A small helical binder for the bacterial enamine deaminase RidA

We start with a minibinder of 66 residues, folded into four helices and resting against a patch of helices and loops on its target, the bacterial enamine deaminase RidA. Every structure and binding outcome I describe is computed, not measured.

The target sequence is: MKHFFFTLFSLFAFTAKAQTFKNPESLFDPTPYGFSHASSVAMPGEFVFISGQSGGLGKEHILNSDFREQTQVALNNIVTVLDSYNLKPENIMKITILIVNHSPEKLKIWNEEIKKVWKNKPFPASTLIPVPKLAIDGMLIEVDATAFKATK

The starting design is: GETLTERLYKKLSEKDKKKFDKQMERFLKYYGIDDEELKELYRKINLMQFMANKGYSEILRKALNQ

Structure prediction before any mutation:
């Protein structure tokens, strides 16, 4: 009877983060630019592949001619898709940004706008690609994203 | 005077003003937006999205020179 009390088996419940963001110290700090060097997920869970979002407003895809406004709308469209899955920007693991006629000024605008959306949450892994044209005339930016919804 | 956001808001029917205001209140609360500059930004964006989806597209296109 007593020796069974002394052989108590301890169960460790490790709660691993389903999503991690990593910035090795030997690389430059990417956070002023609104990204992380890497992100990873631990299964099980659901991947949500979000099609590239433009700065188009509503069902008729009404485009403002201003790059900053299209950027703001594109990010809001990403958030709209996330919301339909009960997800938030911090669930995004990777983004790809396509910018027509890219410039240092457009990079600065992107950095400012992504920081407004992510605030102080970990930024996703990111690739920004200058392009000559996007799918619809008047599009100045397109943002695709991959998000993860962890099970339990 | 009047900002673009104020001019567009006035174009809404009274029913749509009530709908928009309620949606905007939920949006700000859900995303924890308390900075006044960000509130104005998101009010503009969400109003334009609302108008684009609620039959105000021609008013919005005209305001954006589309």
């Amino acid at each position: 009877m007593k020796h069974f009390f002394f052989t108590l088996f301890s169960l460790f419940a490790f709660t691993a983060k389903a999503q991690t963001f990593k910035n090795p110290e030997s690389l430059f700090d990417p956070t002023p630019y609104g990204f992380s060097h890497a992100s990873s997920v631990a299964m099980p869970g659901e991947f949500v592949f979000i099609s590239g979002q433009s700065g188009g407003l509503g069902k008729e895809h009404i485009l403002n001619s201003d790059f900053r406004e299209q950027t703001q709308v594109a990010l809001n469209n990403i958030v709209t898709v996330l919301d339909s899955y009960n997800l938030k920007p911090e669930n995004i693991m990777k983004i790809t940004i396509l910018i027509v006629n890219h410039s240092p000024e457009k990079l600065k605008i992107w950095n400012e706008e992504i920081k407004k959306v992510w605030k102080n949450k970990p930024f996703p892994a990111s690739t920004l690609i200058p392009v000559p044209k996007l799918a619809i005339d008047g599009m100045l930016i397109e943002v695709d994203a991959t998000a993860f919804k962890a099970t339990k | 005077g009047e900002t673009l956001t104020e001019r567009l808001y006035k174009k809404l029917s009274e029913k749509d003003k009530k709908k928009f205001d309620k949606q905007m209140e939920r949006f700000l609360k859900y995303y924890g937006i308390d900075d006044e500059e960000l509130k104005e930004l998101y009010r503009k964006i969400n109003l334009m999205q609302f108008m684009a989806n609620k039959g105000y597209s021609e008013i919005l296109r005209k305001a954006l020179n589309q």

The binder's third helix does most of the touching. Its Leu38, Leu41 and Ile45 lie along the target's helices, near Lys116, Gln72 and Asn76, and its Lys44 pairs with target Glu69. Further along, its Met48, Gln49 and Ala52 gather around Leu57 in a target loop. On one side, the fourth helix reaches Glu60 and Ile62 of that loop. On the other, the second helix meets target Val79 and Lys88. Each candidate is made from the best design so far and compared with it.

With R61K, the binder is predicted to hold the target just as firmly. Arg61, on the binder's fourth helix, forms a salt bridge with target Glu60 and leans on target Ile62. Lysine, also long and positive, does both, although binder Glu58 now comes close to the like charge of Glu60. We keep arginine.

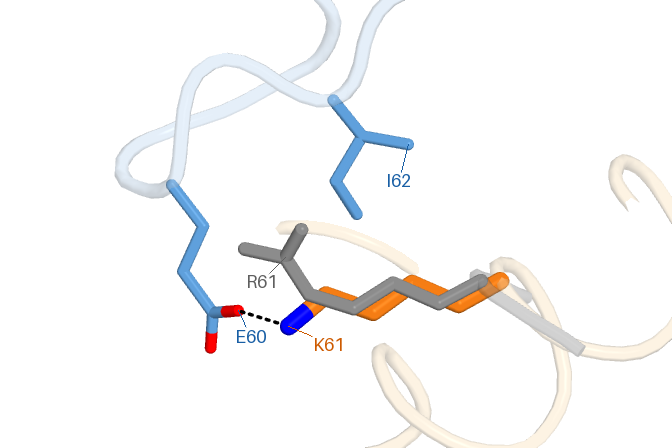
R61K beside target Glu60 and Ile62, with the old side chain in gray, the new one in orange and the target's residues in blue. The close-ups each come from a single predicted structure, whose polar contacts are dashed; the text follows the consensus of the predictions, so the two can differ.

In terms of predicted binding, L60G is a step backward. Binder Leu60 only grazes target Leu57 and Ile62, yet with glycine there the binder has no reliable placement on the target. Glycine tends to loosen helices, so the loss may lie in the support of the fourth helix itself.

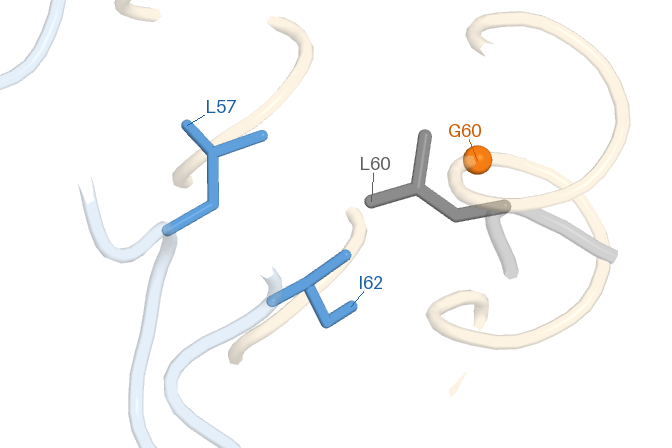
L60G, shown with target Leu57 and Ile62.

In the presence of R61A, modelled binding appears diminished. Alanine has neither the charge to pair with target Glu60 nor arginine's reach toward target Ile62, and no convincing bound arrangement emerges. Since lysine is tolerated, I infer that a long, positive side chain matters here.

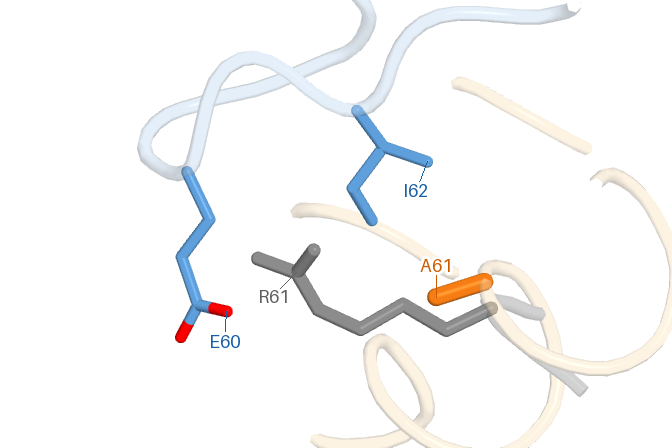
R61A, shown with target Glu60 and Ile62.

My expectation is that A52L weakens binding. Ala52, on the binder's third helix, sits against target Leu57. With leucine the complex is too uncertain to read contacts from, but a plausible reason is that the helix lies too near the target loop to admit a larger group.

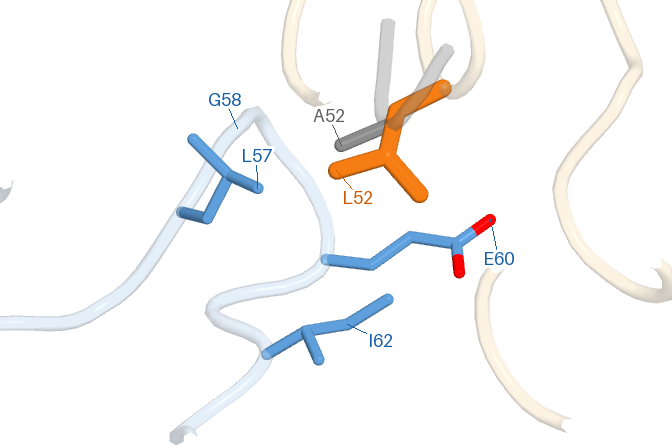
A52L beside target Leu57, Gly58, Glu60 and Ile62.

The F27Y substitution is predicted to leave this binder just as able to bind the target. Phe27, on its second helix, brushes target Asn76, and tyrosine turns that into a hydrogen bond. Polar groups give up bonds to water when they pair, which may be why nothing is gained. Phenylalanine stays.

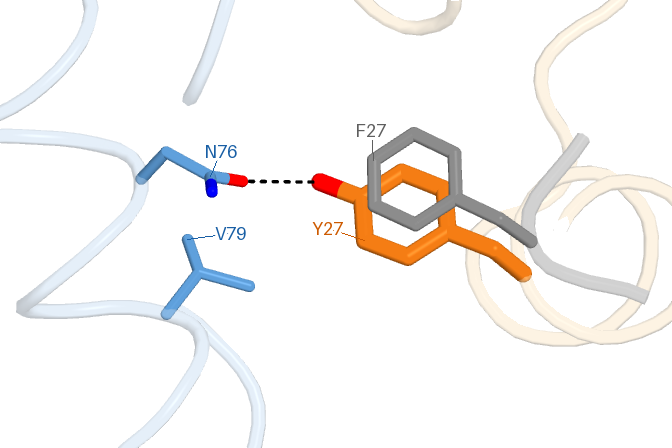
F27Y, shown with target Asn76 and Val79.

If the binder is given L60K, it is expected to bind the target worse. The leucine's faint contact with target Leu57 and Ile62 gives way to an uncertain docking. Lysine suits a helix well, so flexibility alone is unlikely to explain both this result and the glycine one. The position probably needs hydrophobic bulk.

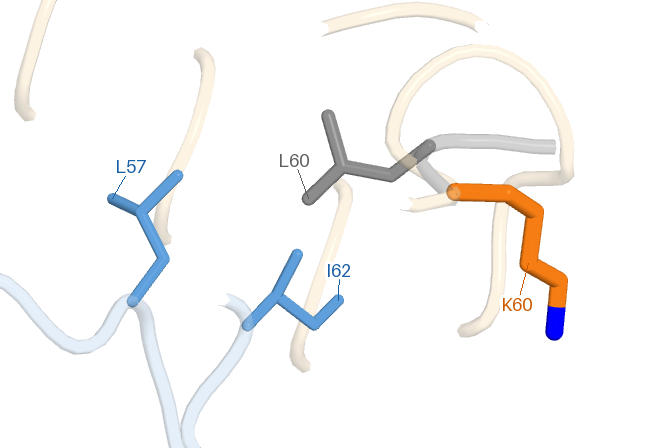
L60K beside target Leu57 and Ile62.

With R61L, the binder is predicted to hold the target less firmly. Leucine could in principle cover target Ile62, but it cannot replace arginine's salt bridge to target Glu60, and the binder finds no dependable position. A greasy side chain does not seem to be enough.

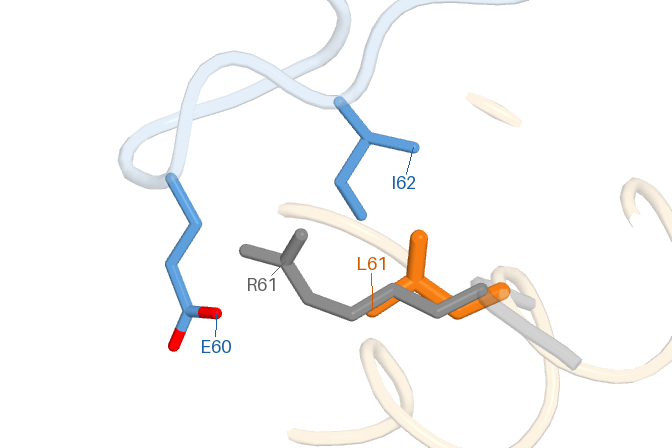
R61L, shown with target Glu60 and Ile62.

For computed binding, I45F is a step back from the best design so far. Binder Ile45 nestles against target Gln72 and Asn76 in the middle of the interface. Phenylalanine yields no trustworthy complex, and I suspect its broad, rigid ring does not fit there.

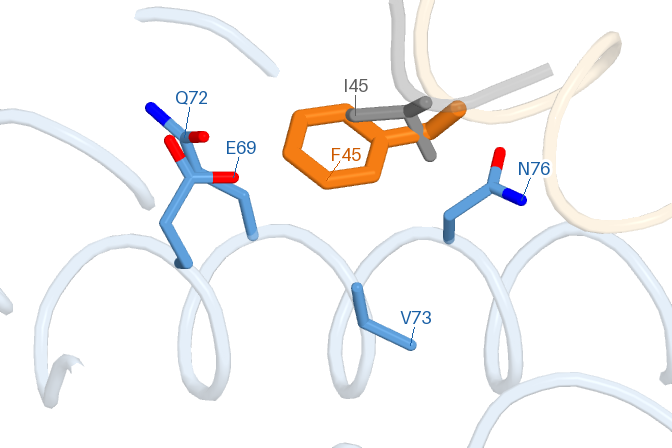
I45F among target Glu69, Gln72, Val73 and Asn76.

With L38Q present, modelled binding appears unaffected. Leu38, early in the binder's third helix, rests on target Lys116, whereas glutamine hydrogen-bonds to that residue's backbone. It looks like an even trade, and we are still working from the starting design.

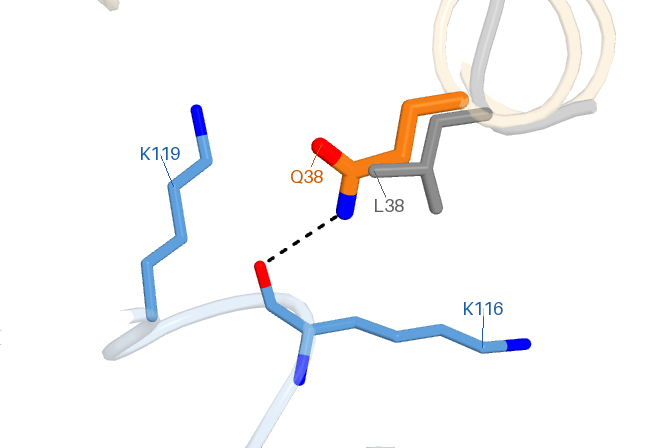
L38Q beside target Lys116 and Lys119.

The prediction is that Y31H strengthens binding. Tyr31, on the binder's second helix, lies against target Val79. Histidine preserves that contact and adds a hydrogen bond to target Asp83, while its backbone bonds to target Lys119. The smaller ring, with nitrogens that can donate a hydrogen bond, seems suited to a spot where a nonpolar residue adjoins an acid. We carry Y31H forward.

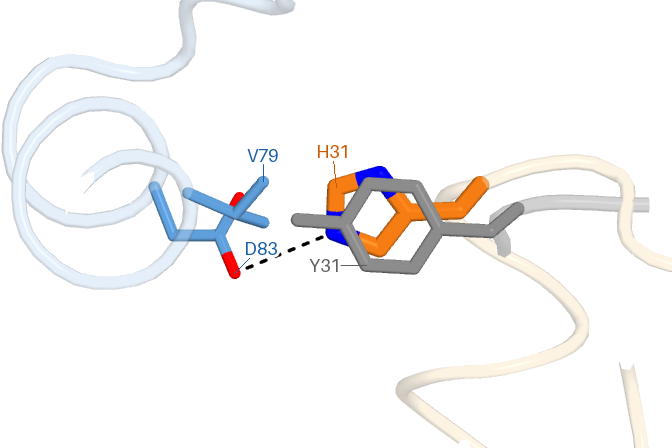
Y31H, shown with target Val79 and Asp83.

The L41E variant is computed to be just as able to bind the target. Binder Leu41 touches target Gln72. Glutamate instead lies along target Lys116 and forms a salt bridge with it, and binder Gln49 gains a hydrogen bond to target Asn76. But the new acid also sits near target Glu113, so attraction and repulsion may cancel. The substitution is not kept.

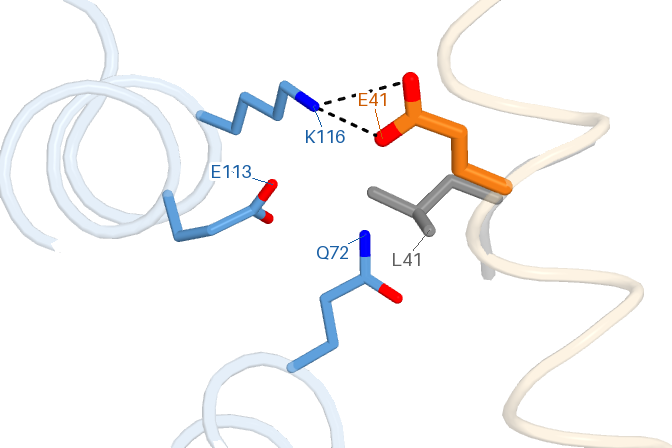
L41E among target Gln72, Glu113 and Lys116.

Give the binder L41Y, and it is predicted to bind the target better. Tyrosine retains leucine's contact with target Gln72, extends to Lys116 and hydrogen-bonds to Glu113. Nearby, binder Leu38 now touches target Lys119, and binder Lys44 bonds to target Gln72. A neutral ring tipped with a hydroxyl can apparently use both of the oppositely charged neighbors, where glutamate attracts one and repels the other. L41Y joins Y31H.

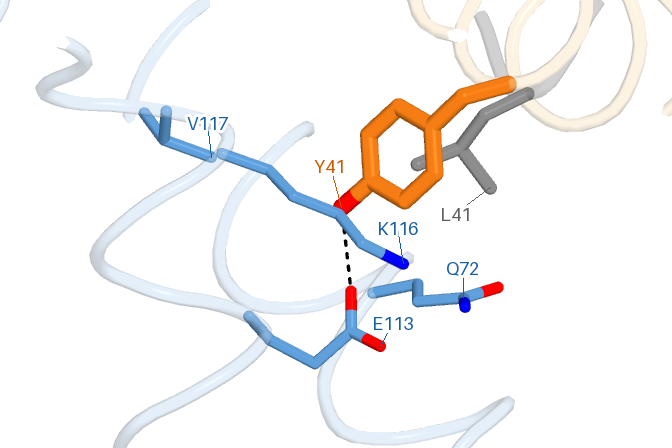
L41Y among target Gln72, Glu113, Lys116 and Val117.

With Q66M, the modelled binder holds the target just as firmly. Gln66, at the binder's C terminus, hydrogen-bonds to the backbone of target Leu63. Methionine exchanges this for packing against target Ile62 and Leu63, while the bond from binder Lys44 to target Gln72 disappears. The changes seem to balance, and glutamine remains.

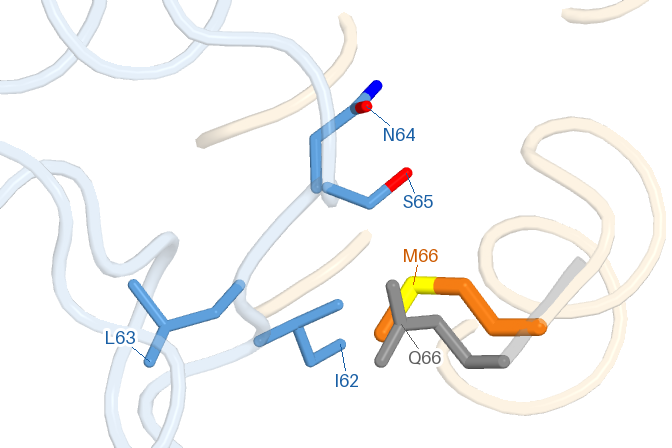
Q66M beside target Ile62, Leu63, Asn64 and Ser65.

In terms of expected binding, S57H is a step backward. Ser57, on the binder's fourth helix, hydrogen-bonds to target Glu60. Histidine rests against target Glu60 and Ile62 but does not make that bond. A small, well-placed hydroxyl seems to be worth more here than added surface.

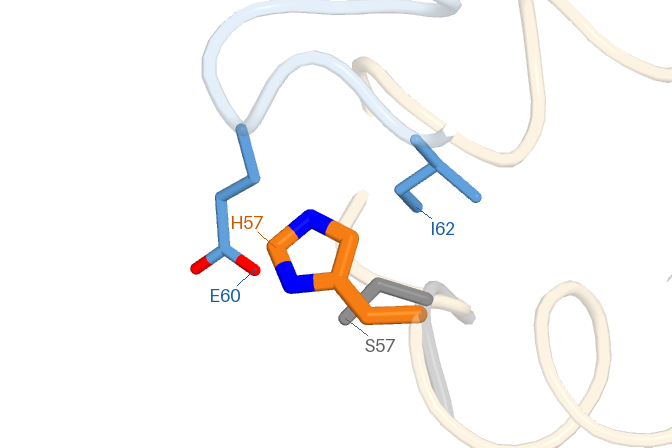
S57H, shown with target Glu60 and Ile62.

In the presence of Q49L, predicted binding appears reduced. Binder Gln49 presses on target Leu57 and hydrogen-bonds to both the Gly58 backbone and Asn77, linking the target's loop and helix. Leucine cannot form those bonds and only skims target Leu57, Gly58, Asn76 and Thr80. I read this as a site that needs a polar partner.

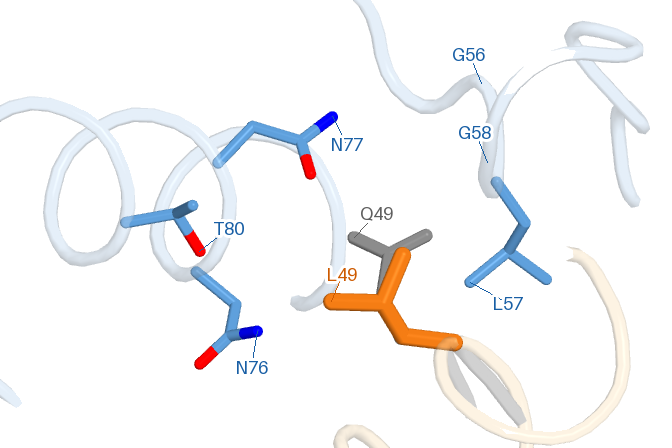
Q49L among target Gly56, Leu57, Gly58, Asn76, Asn77 and Thr80.

My expectation is that R61L, now made alongside binder His31 and Tyr41, weakens binding. This time the contacts can be read: the salt bridge to target Glu60 is gone, and leucine scarcely reaches target Ile62. The gains elsewhere do not appear to make the arginine dispensable.

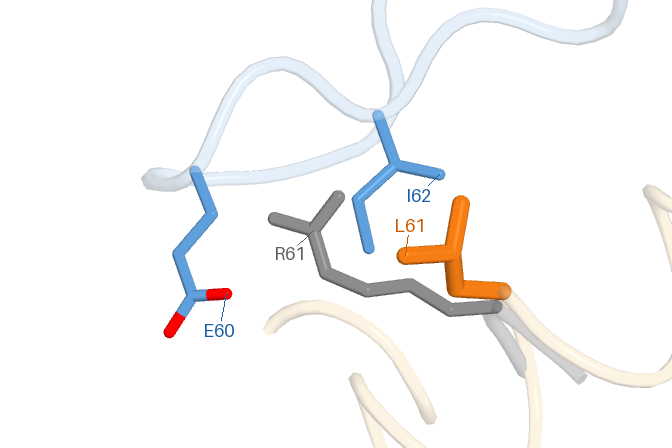
R61L beside target Glu60 and Ile62.

The L4R substitution is predicted to leave the binder better able to bind the target. Leu4, on its first helix, has no lasting contact with the target, whereas arginine reaches target Glu69 and forms a salt bridge. That acid already pairs with binder Lys44, so it seems able to use another positive partner. We keep L4R.

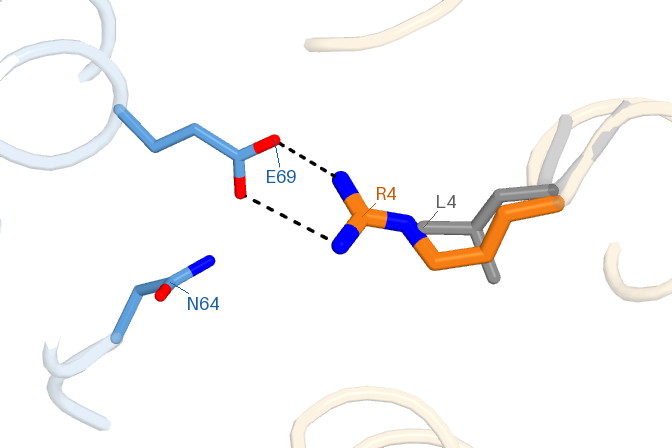
L4R, shown with target Asn64 and Glu69.

If the binder is given L38D, Y42W and K62E together, it is expected to bind the target better. On its third helix, Asp38 trades leucine's packing against target Lys116 and Lys119 for a salt bridge with Lys119. Binder Trp42 settles onto target Asn76 and Val117, which tyrosine only brushes. Binder position 62, on the fourth helix, has no steady contact as either lysine or glutamate. Elsewhere, binder Gln49 gains a hydrogen bond to target Asn76, and binder His31 loses its backbone bond to target Lys119. The charge pair and the larger ring are both plausible contributors, but we cannot credit any one substitution. All three go forward.

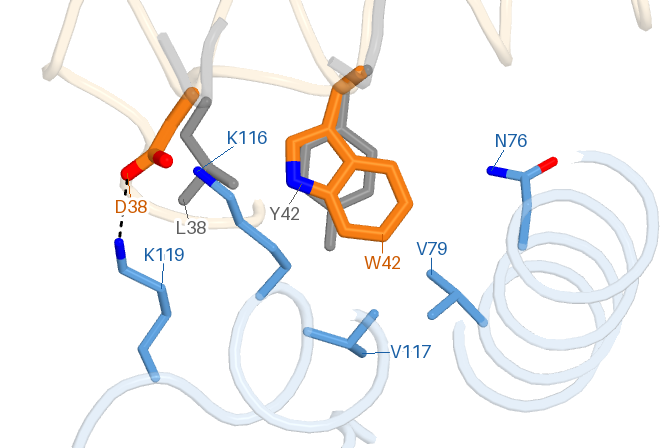
Y42W and L38D among target Asn76, Val79, Lys116, Val117 and Lys119.

With A52W, the binder is predicted to hold the target far less firmly. Tryptophan keeps alanine's contact with target Leu57 and adds target Ile62, and binder Tyr30, Asp38 and Trp42 pick up packing against target Asn86, Lys119 and Val79, respectively. But binder Gln49 loses its hold on target Leu57 and its hydrogen bonds to Gly58 and Asn77. The bulky ring probably wedges the helix away from the loop, which would also fit the result with leucine at this position. Alanine stays.

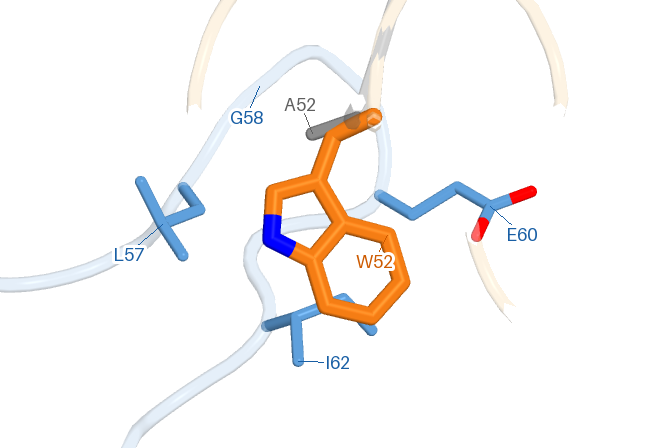
A52W beside target Leu57, Gly58, Glu60 and Ile62.

The best design overall therefore carries L4R, Y31H, L38D, L41Y, Y42W and K62E. It is predicted to bind far better than the starting design, and its interface is modelled with confidence.

Its sequence is: GETRTERLYKKLSEKDKKKFDKQMERFLKYHGIDDEEDKEYWRKINLMQFMANKGYSEILREALNQ

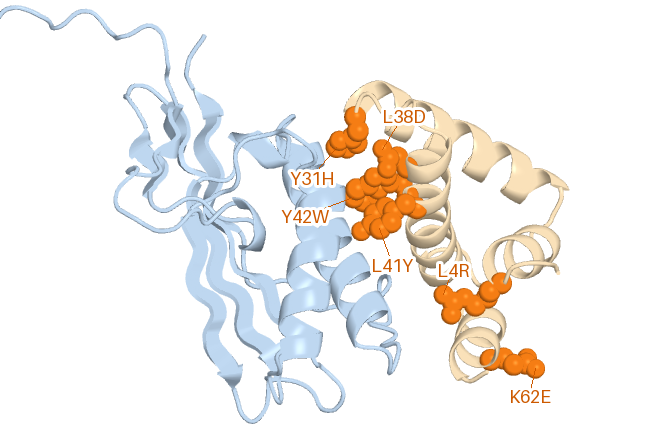
The whole final complex, with the target in pale blue, the binder in pale orange and the side chains that differ from the start as orange spheres.

So what does this target want from a binder? At the center, the predictions favor a close-fitting third helix: Ile45 against target Gln72 and Asn76, Met48 and a small Ala52 against target Leu57, and a polar Gln49 bonding to target Gly58, Asn76 and Asn77. On the fourth helix, they favor a small hydrogen-bonding side chain at 57 and a long positive one at 61, both facing target Glu60, with leucine retained at binder position 60.

Around that center, they favor partners for the target's charges. Binder Arg4 and Lys44 meet target Glu69, binder His31 meets target Asp83, and binder Tyr41 bonds to target Glu113 while covering Lys116. Binder Asp38 by target Lys119 and binder Trp42 on target Val117 are favored as part of a group that includes K62E.

The predictions argue against extra bulk at binder positions 45, 52 and 57, glycine or lysine at 60, and nonpolar replacements at 49 and 61. In these models a new contact is often only an even trade, and it is a poor one when it costs the polar links to the target's loop.